The target is the DUF4926 domain-containing protein from Acidobacteriota.

Target sequence: MMNLQHVENLFRRFKGEEVTVKTISGGVYDGVVGEITNDYVSLAIKSDEGETDRVFILLHTIESVLPLEKV

Starting nanobody, numbered sequentially from its first residue, as is the target: QVQLAESGGGLVQAGGSLRLSCAASGRPFSTLNMGWFRQAPGKERDFVAGIKILSESTYYADSVKGRFTITRDNYKNTLYLQMDSLKPEDTAVYYCKGIFRPLDGFERVNVWGQGTLVTVSS

The two are predicted to dock like this:
Amino acid sequence: MMNLQHVENLFRRFKGEEVTVKTISGGVYDGVVGEITNDYVSLAIKSDEGETDRVFILLHTIESVLPLEKV
Amino acid sequence: QVQLAESGGGLVQAGGSLRLSCAASGRPFSTLNMGWFRQAPGKERDFVAGIKILSESTYYADSVKGRFTITRDNYKNTLYLQMDSLKPEDTAVYYCKGIFRPLDGFERVNVWGQGTLVTVSS
């Protein structure tokens, strides 16, 4: 059984922050951390047309998370 | 490669205004963060203003708050710095900096422009 508590706790520290998430399937998402549950995290992202959208990423599919530093 | 090109520098009287531009171009990329730095003669390069693109959060050095405004035009992929109430101590070479993610990768690249000279005379 996969223990996702550390992943969930990590995202709770980044709530409201900009991150880049890479999934095991190779997807890459730049967005602002929103809702965090024991199963998923949501990111507010920009669509190709520049509109704000949302993606829900299952925690067990996450390979890497990179928070955005100030310039 | 991603490249940055500044423009809009020049000579201006104290109390005057100037607008700097920074155009980003190159391979397909996602823009994450952009900002302005400046370097006066004999000094280290100092932060001036920044913007996080996705959240549109802006932040400024204390020395320029209320006088300088950073903005971005997403359609033109251009960063601006509006500089008002200029003082002789604002004289410096102004550099644009960006943090980008090439769309074919996860890793970020930090890119600097060539700089544009701003001279504020008393």
């Amino acid at each position: 059984m996969m223990n996702l508590q550390h992943v969930e706790n990590l995202f709770r520290r980044f709530k409201g922050e900009e991150v880049t998430v890479k999934t095991i399937s190779g997807g890459v998402y730049d967005g602002v951390v929103g809702e965090i549950t024991n199963d998923y995290v949501s990111l507010a992202i920009k669509s190709d047309e520049g509109e704000t959208d949302r993606v829900f990423i299952l925690l067990h599919t996450i390979e890497s998370v990179l928070p955005l530093e100030k310039v | 490669q991603v490249q940055l090109a500044e423009s809009g520098g020049g000579l201006v009287q104290a109390g005057g205004s100037l607008r700097l531009s920074c155009a980003a171009s190159g391979r397909p990329f996602s823009t994450l963060n952009m900002g302005w730095f400046r370097q006066a003669p004999g000094k280290e390069r100092d932060f001036v203003a920044g913007i996080k693109i996705l959240s549109e959060s802006t932040y400024y050095a204390d020395s320029v708050k209320g006088r300088f405004t950073i903005t971005r035009d997403n359609y033109k992929n251009t960063l601006y710095l509006q500089m008002d109430s200029l003082k002789p101590e604002d004289t410096a070479v102004y550099y644009c900096k960006g943090i980008f993610r090439p769309l074919d990768g996860f890793e970020r690249v930090n890119v600097w422009g060539q700089g544009t000279l701003v001279t504020v005379s008393s």

Every structure and every binding outcome described here was computed by a model, and none was measured in the laboratory.

The first round tried the mutation Lys52Gln in CDR2 of the starting nanobody, which served as the baseline. Lys52 lay against the target's Glu18, Leu68 and Lys70. Computed binding stayed about level, so the baseline was kept. Gln52 held on to Glu18 only, while the binder's Ile99 picked up contact with the target's Leu68. A likely reason for the even result is that lysine sat near both an acidic and a basic target residue, so a neutral side chain gave up an attraction and a repulsion together.

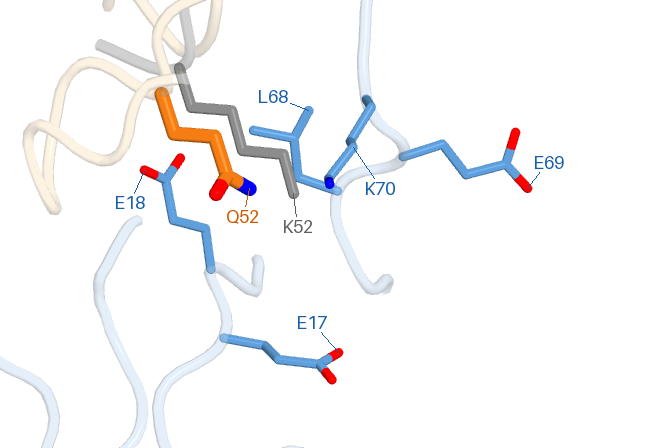
Lys52Gln, with the old side chain in gray, the new one in orange and the target's Glu17, Glu18, Leu68, Glu69 and Lys70 in blue. Throughout, dashed lines are the polar contacts of just the one model drawn; the discussion ignores those that don't recur across predictions.

The next round paired Leu32Met in CDR1 with Phe106Trp in CDR3. Leu32 touched the target's Asp30 and Leu68, and Phe106 was buried against Thr20, Lys22, Val28 and Leu66. The pair was expected to be a weaker binder, and the baseline stayed in place. The nanobody shifted on the target: Met32 had no lasting contact, and Trp106 only grazed Gly26 and Val28. Binder residue Ser30 also lost its hydrogen bond to the target's Asp30, and Asn33 lost Leu68 and Val71, though Leu54 gained Val32. The larger tryptophan may have fitted poorly, but the two mutations cannot be separated here.

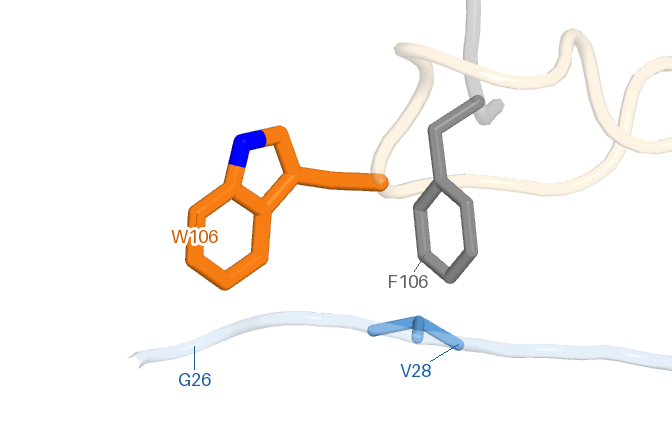
Phe106Trp, with the old binder laid onto the new pose and the target's Gly26 and Val28 shown.

Tyr59Trp came next, in CDR2. Tyr59 rested against the target's Lys70 and Val71 and made a hydrogen bond to the backbone of Val71. The predicted effect was close to nil, and the baseline did not change. Trp59 kept Lys70 but lost Val71, as did the binder's Phe47, while Lys52 gained a hydrogen bond to the backbone of the target's Leu68. Perhaps a broad aromatic side chain against Lys70 was enough to hold the level.

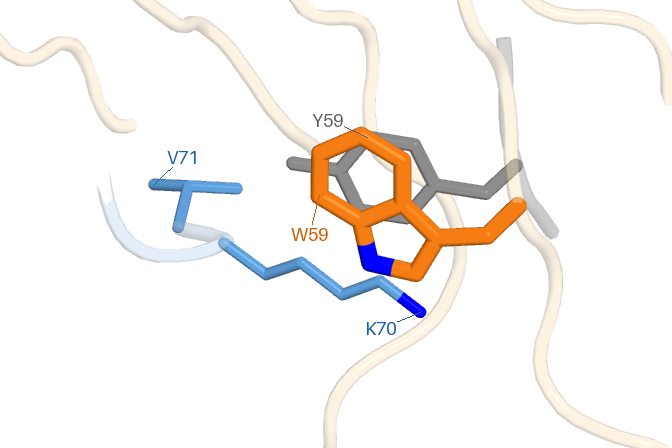
Tyr59Trp beside the target's Lys70 and Val71.

The same tyrosine was then changed to phenylalanine, Tyr59Phe, again on the starting sequence. This mutation removes the hydroxyl and leaves the ring, so it tests the hydrogen bond to the backbone of Val71. Computed binding again held roughly steady, and the baseline was retained. Phe59 stayed against Lys70, with the Val71 contacts of both residue 59 and Phe47 gone. The inference is that the ring mattered more than the hydroxyl at this position.

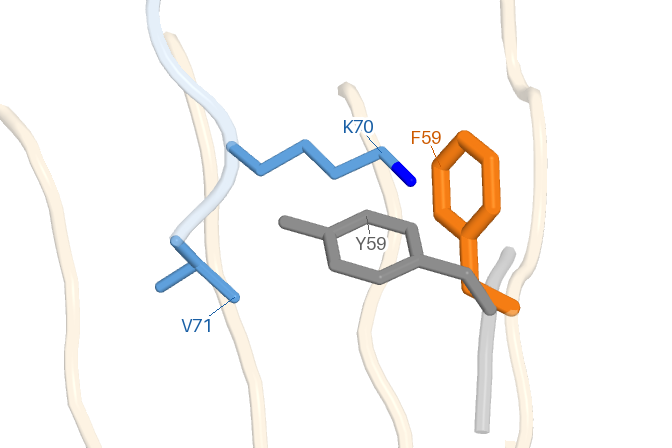
Tyr59Phe beside the target's Lys70 and Val71.

Another round combined Ser55Thr in CDR2 with Arg108Gly in CDR3. Ser55 touched the target's Glu18 and bonded to it through both its backbone and its side chain. Arg108 made hydrogen bonds to Thr20 and to the backbone of Leu66 and Pro67, and lay against Leu66 and Leu68. Computed binding went down, so neither mutation was carried forward. Thr55 kept its side-chain hydrogen bond to Glu18 but not the backbone one, and Gly108 had no steady contact. Ser30 lost Asp30, and Asn33 and Lys52 both lost Leu68; Glu107 gained Leu66. Glycine has no side chain to replace arginine's contacts, which probably hurt, although the threonine may share the blame.

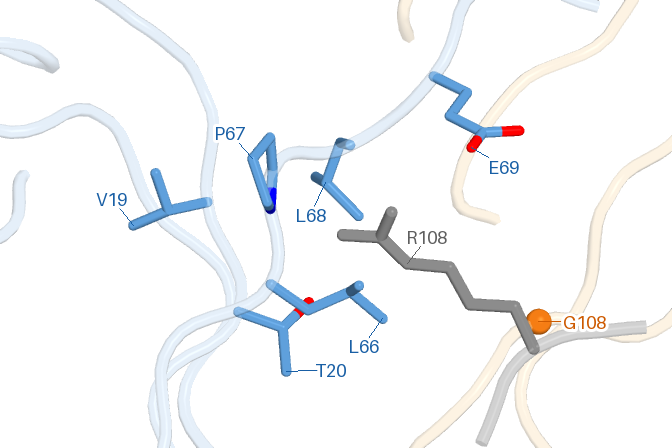
Arg108Gly, with the target's Val19, Thr20, Leu66, Pro67, Leu68 and Glu69.

Arg108Tyr then put an aromatic residue at the position where arginine had bonded to Thr20 and to the backbone of Leu66 and Pro67. The predicted effect was positive, and the Tyr108 design became the new baseline. Tyr108 made hydrogen bonds to Thr20 and to the backbone of Thr20 and Leu66, and lay against Thr20, Leu66, Pro67 and Leu68. Glu56 gained contact with Lys46 and Ile99 with Leu68, while Asn33 and Lys52 lost Leu68 and Leu54 lost Lys46. Tyrosine probably suited this mixed surface because it offers both a nonpolar ring and a polar hydroxyl.

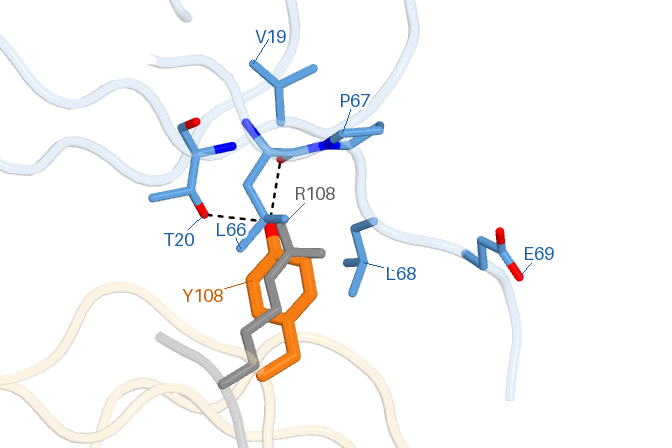
Arg108Tyr, with the target's Val19, Thr20, Leu66, Pro67, Leu68 and Glu69.

On that baseline, Leu32Phe in CDR1 was joined with Glu56Pro in CDR2. Leu32 touched the target's Asp30 and Leu68, and Glu56 formed a salt bridge with Lys46. The pair was expected to be a far weaker binder, and the baseline stood. The model could no longer place the nanobody with confidence, so there are no new contacts to interpret. Proline cannot replace glutamate's charge, which is one plausible cause, but the larger ring at position 32 could be another.

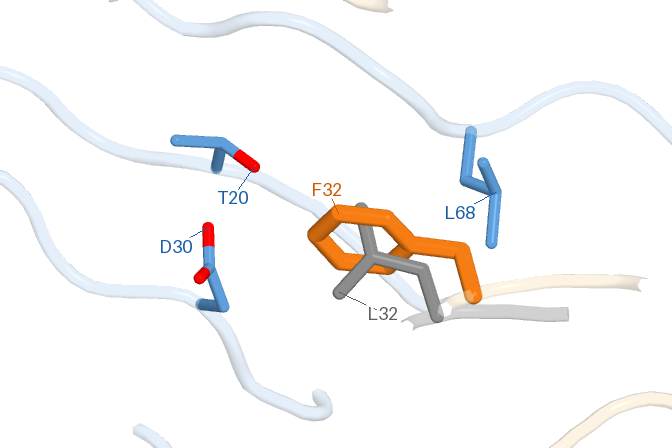
Leu32Phe near the target's Thr20, Asp30 and Leu68.

Lys52Gln returned, this time alongside Tyr108. Lys52 now touched the target's Glu18 and Lys70 but no longer Leu68. Computed binding went up, and Gln52 joined Tyr108 in the new baseline. Gln52 made a hydrogen bond to Glu18 and stayed in contact with both Glu18 and Lys70. Asn33 traded Val71 for Leu68, while Phe47 and Tyr59 lost Val71. A neutral, polar side chain appears well suited to a spot between opposite charges, though the same mutation had made little difference before Tyr108 was present.

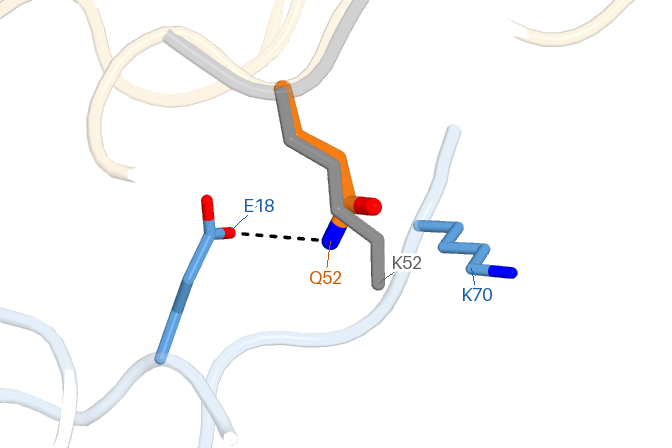
Lys52Gln in the Tyr108 background, with the target's Glu18 and Lys70.

Gly35Ser tested the edge of the interface in CDR1, where Gly35 made only slight contact with the target's Val71. The predicted effect was strongly negative, and Gly35 was kept in the baseline. No reliable placement of the variant emerged, so its contacts cannot be read. Since this was a single mutation, the loss belongs to it; even serine's small side chain may have been too much bulk where glycine had none.

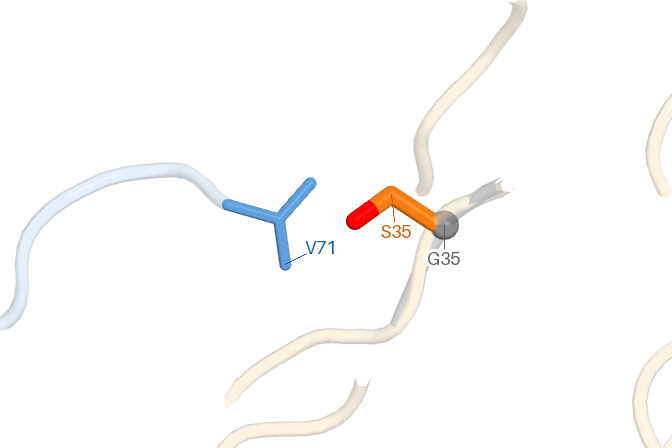
Gly35Ser, with the variant laid onto the earlier design's pose near the target's Val71.

Ser30Asp in CDR1 and Tyr59Val in CDR2 were tried together. Ser30 made a hydrogen bond to the target's Asp30, and Tyr59 lay against Lys70. Computed binding went down sharply, leaving the baseline as it was. The model gave no trustworthy position for the pair. Aspartate would bring a negative charge toward the negatively charged Asp30, a likely source of repulsion, but the loss of the aromatic ring at position 59 could also have contributed.

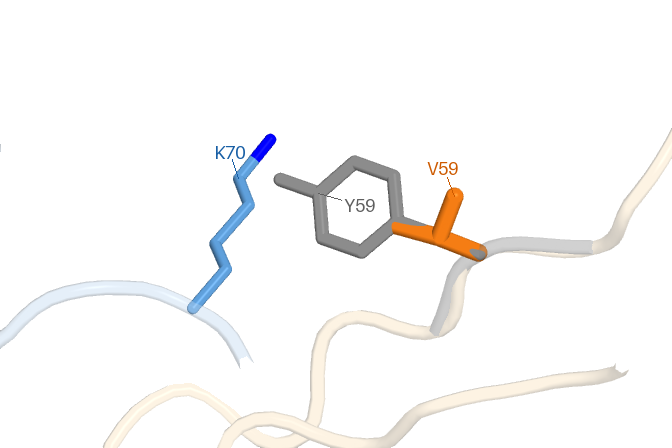
Tyr59Val, with the variant laid onto the earlier design's pose near the target's Lys70.

Leu54Pro in CDR2 was paired with Arg101Lys in CDR3. Leu54 touched the target's Glu18, Asp30 and Gly31; Arg101 lay against Val28 and Asp30 and formed a salt bridge with Asp30. This design was expected to be a much weaker binder, and the baseline was left alone. Once more the predicted placement was too uncertain to show what replaced those contacts. Lysine keeps the positive charge, so lost charge is not an obvious explanation; proline's rigidity may have disturbed the loop, but the pair leaves that open.

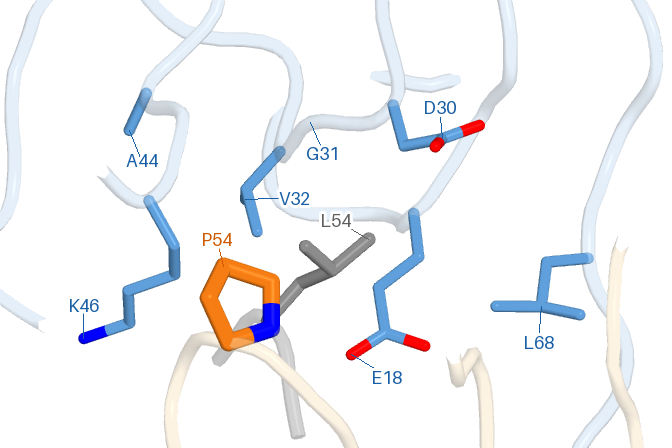
Leu54Pro, with the variant laid onto the earlier design's pose near the target's Glu18, Asp30, Gly31, Val32, Ala44, Lys46 and Leu68.

Gln52Val and Tyr108Phe stripped polar groups from two positions at once. Gln52 made a hydrogen bond to the target's Glu18 and touched Lys70, while Tyr108 bonded to Thr20 and to the backbone of Thr20 and Leu66. The predicted effect was heavily negative, and both original residues stayed in the baseline. Val52 kept contact with Glu18 alone, Phe108 with Thr20 and Leu66, and Glu56 drew away from Lys46. The loss of hydrogen bonding at both positions is the likely common thread, with the share of each unknown.

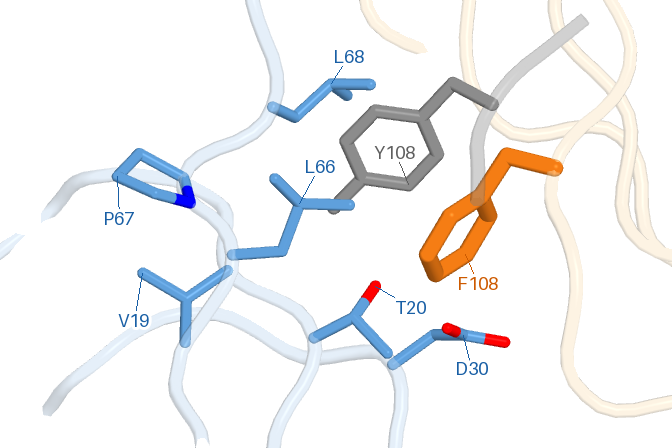
Tyr108Phe, with the target's Val19, Thr20, Asp30, Leu66, Pro67 and Leu68.

Phe106Trp was next examined alone. In this baseline, Phe106 touched the target's Thr20, Lys22, Ser64, Val65 and Leu66. Computed binding fell by a large margin, and Phe106 remained. Trp106 still lay against Thr20, Lys22, Ser64 and Leu66, and it exchanged Val65 for Val21 and Val28. The contacts therefore do not explain the size of the drop; tryptophan's extra bulk may have strained the fit.

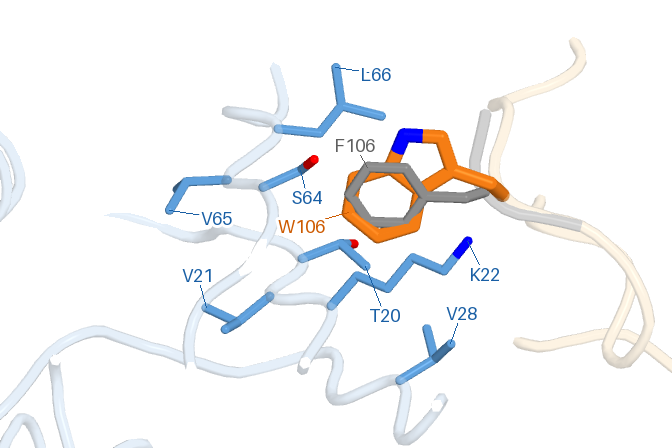
Phe106Trp, with the target's Thr20, Val21, Lys22, Val28, Ser64, Val65 and Leu66.

Gln52Asn shortened the side chain that bonded to the target's Glu18 and touched Lys70. The design was expected to bind about as well as the baseline, which was not replaced. Asn52 stayed against Glu18 but lost both the hydrogen bond and Lys70. The similar result suggests that a neutral, polar side chain was sufficient here and that the extra contacts of glutamine added little.

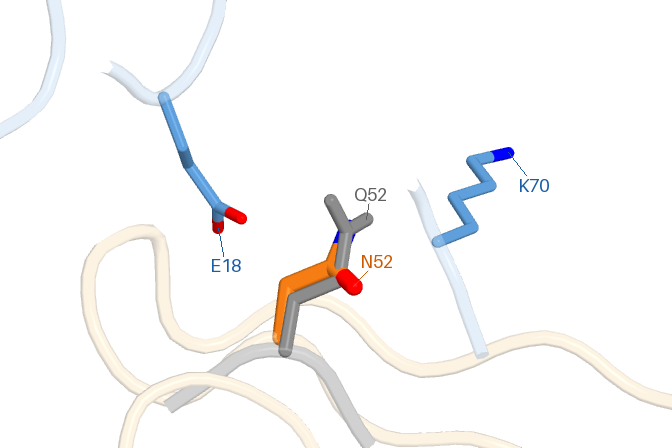
Gln52Asn beside the target's Glu18 and Lys70.

Tyr108Leu kept a nonpolar side chain at position 108 but removed the ring and hydroxyl that had met Thr20, Leu66, Pro67 and Leu68. It was predicted to be a weaker binder, so Tyr108 stayed in the baseline. Leu108 made only marginal contact with Leu68. Ser30 lost its bond to Asp30, Asn33 lost Leu68 and Phe106 lost Thr20, while Ser55 gained packing against Glu18 and Arg101 a hydrogen bond to Thr20. Leucine probably fell short because it cannot form tyrosine's side-chain hydrogen bonds.

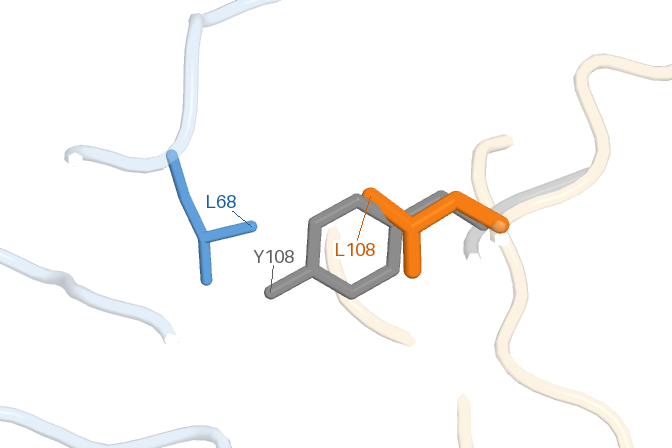
Tyr108Leu, with the old binder laid onto the new pose and the target's Leu68 shown.

Ser30Arg in CDR1 was combined with Ser55Ala in CDR2. Ser30 made a hydrogen bond to the target's Asp30, and Ser55 bonded to Glu18 through its backbone and its side chain. Computed binding went up, and both mutations entered the baseline. Arg30 formed salt bridges with Asp30 and Asp48 and a hydrogen bond to the backbone of Lys46. Ala55 kept the backbone hydrogen bond to Glu18 and lay against it. Arginine's positive charge between two acidic residues is the likelier source of the gain, although the mutations were not tested apart.

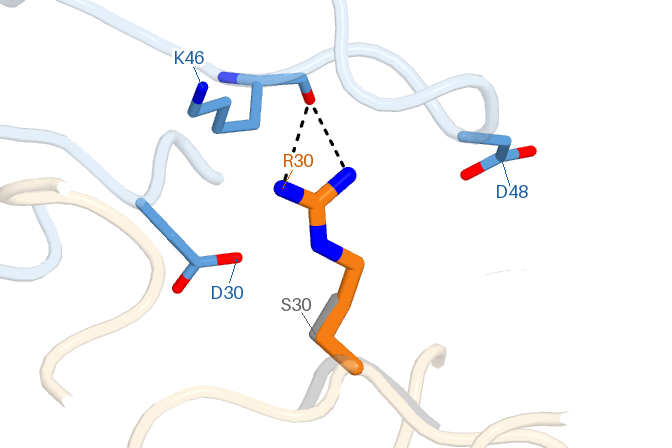
Ser30Arg, with the target's Asp30, Lys46 and Asp48.

Leu54Tyr and Tyr59Leu, both in CDR2, were then introduced together. Leu54 touched the target's Glu18, Asp30, Gly31 and Lys46; Tyr59 lay against Lys70 and bonded to the backbone of Val71. The predicted effect was severely negative, and the baseline held. Tyr54 kept its predecessor's contacts, added Ile45 and made a backbone hydrogen bond to Glu18, but Leu59 had no lasting contact. Phe106 gained Val65, and Arg30 lost its bond to the backbone of Lys46. Losing the aromatic ring at position 59 may have mattered, but a bulkier residue at 54 cannot be cleared.

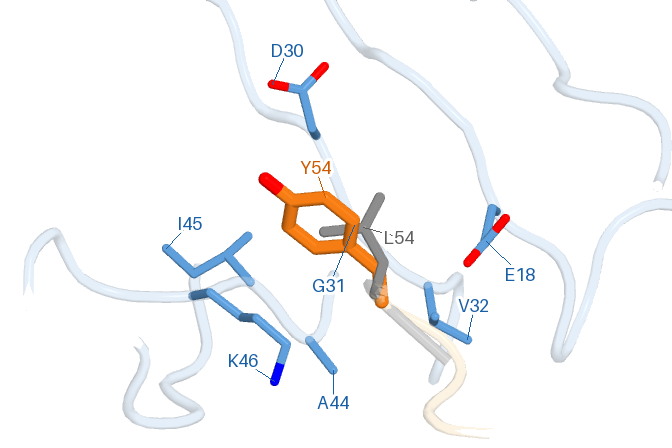
Leu54Tyr, with the target's Glu18, Asp30, Gly31, Val32, Ala44, Ile45 and Lys46.

The best design overall therefore carried Ser30Arg, Lys52Gln, Ser55Ala and Arg108Tyr, and it was predicted to bind far more strongly than the starting nanobody.

Final nanobody: QVQLAESGGGLVQAGGSLRLSCAASGRPFRTLNMGWFRQAPGKERDFVAGIQILAESTYYADSVKGRFTITRDNYKNTLYLQMDSLKPEDTAVYYCKGIFRPLDGFEYVNVWGQGTLVTVSS

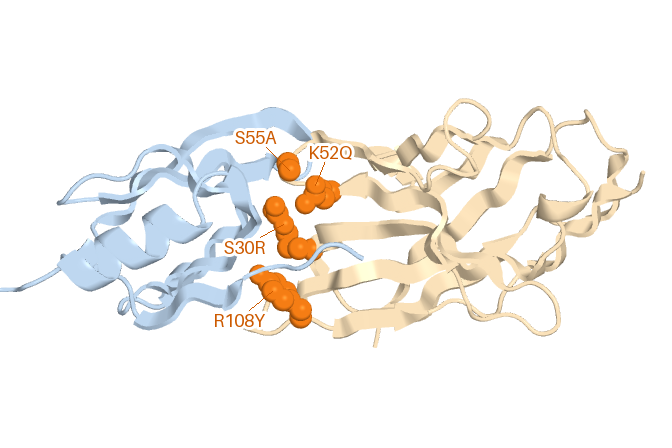
The whole final complex, with the target in pale blue, the binder in pale orange and the side chains that differ from the start as orange spheres.

For this target, the predictions favored a binder that matched a surface of mixed charge and nonpolar patches. The clearest lesson was at position 108, where tyrosine met Thr20, Leu66, Pro67 and Leu68: it outperformed arginine and leucine in single changes, while glycine and phenylalanine appeared only in losing pairs. Position 106 favored phenylalanine against Thr20, Lys22 and Leu66, and tryptophan is best avoided there. Gly35 should stay, since serine alone was costly.

Position 52, near Glu18 and Lys70, favored a neutral, polar side chain. Glutamine and asparagine were about equal, and lysine fell behind glutamine once Tyr108 was in place. Position 59 wanted an aromatic residue against Lys70; tyrosine, phenylalanine and tryptophan performed alike, whereas valine and leucine appeared only in failing pairs.

Other advice is less certain. Arginine at position 30 suited the acidic Asp30 and Asp48, but it was tested only with Ala55; aspartate there is a poor bet on charge grounds. Keeping Leu32, Leu54, Glu56 and Arg101 is the cautious choice, because they met Asp30 and Leu68, the Glu18 to Lys46 region, Lys46, and Asp30 respectively, and every replacement tried belonged to a losing pair. Testing those mutations singly would show which of them the interface truly cannot accept.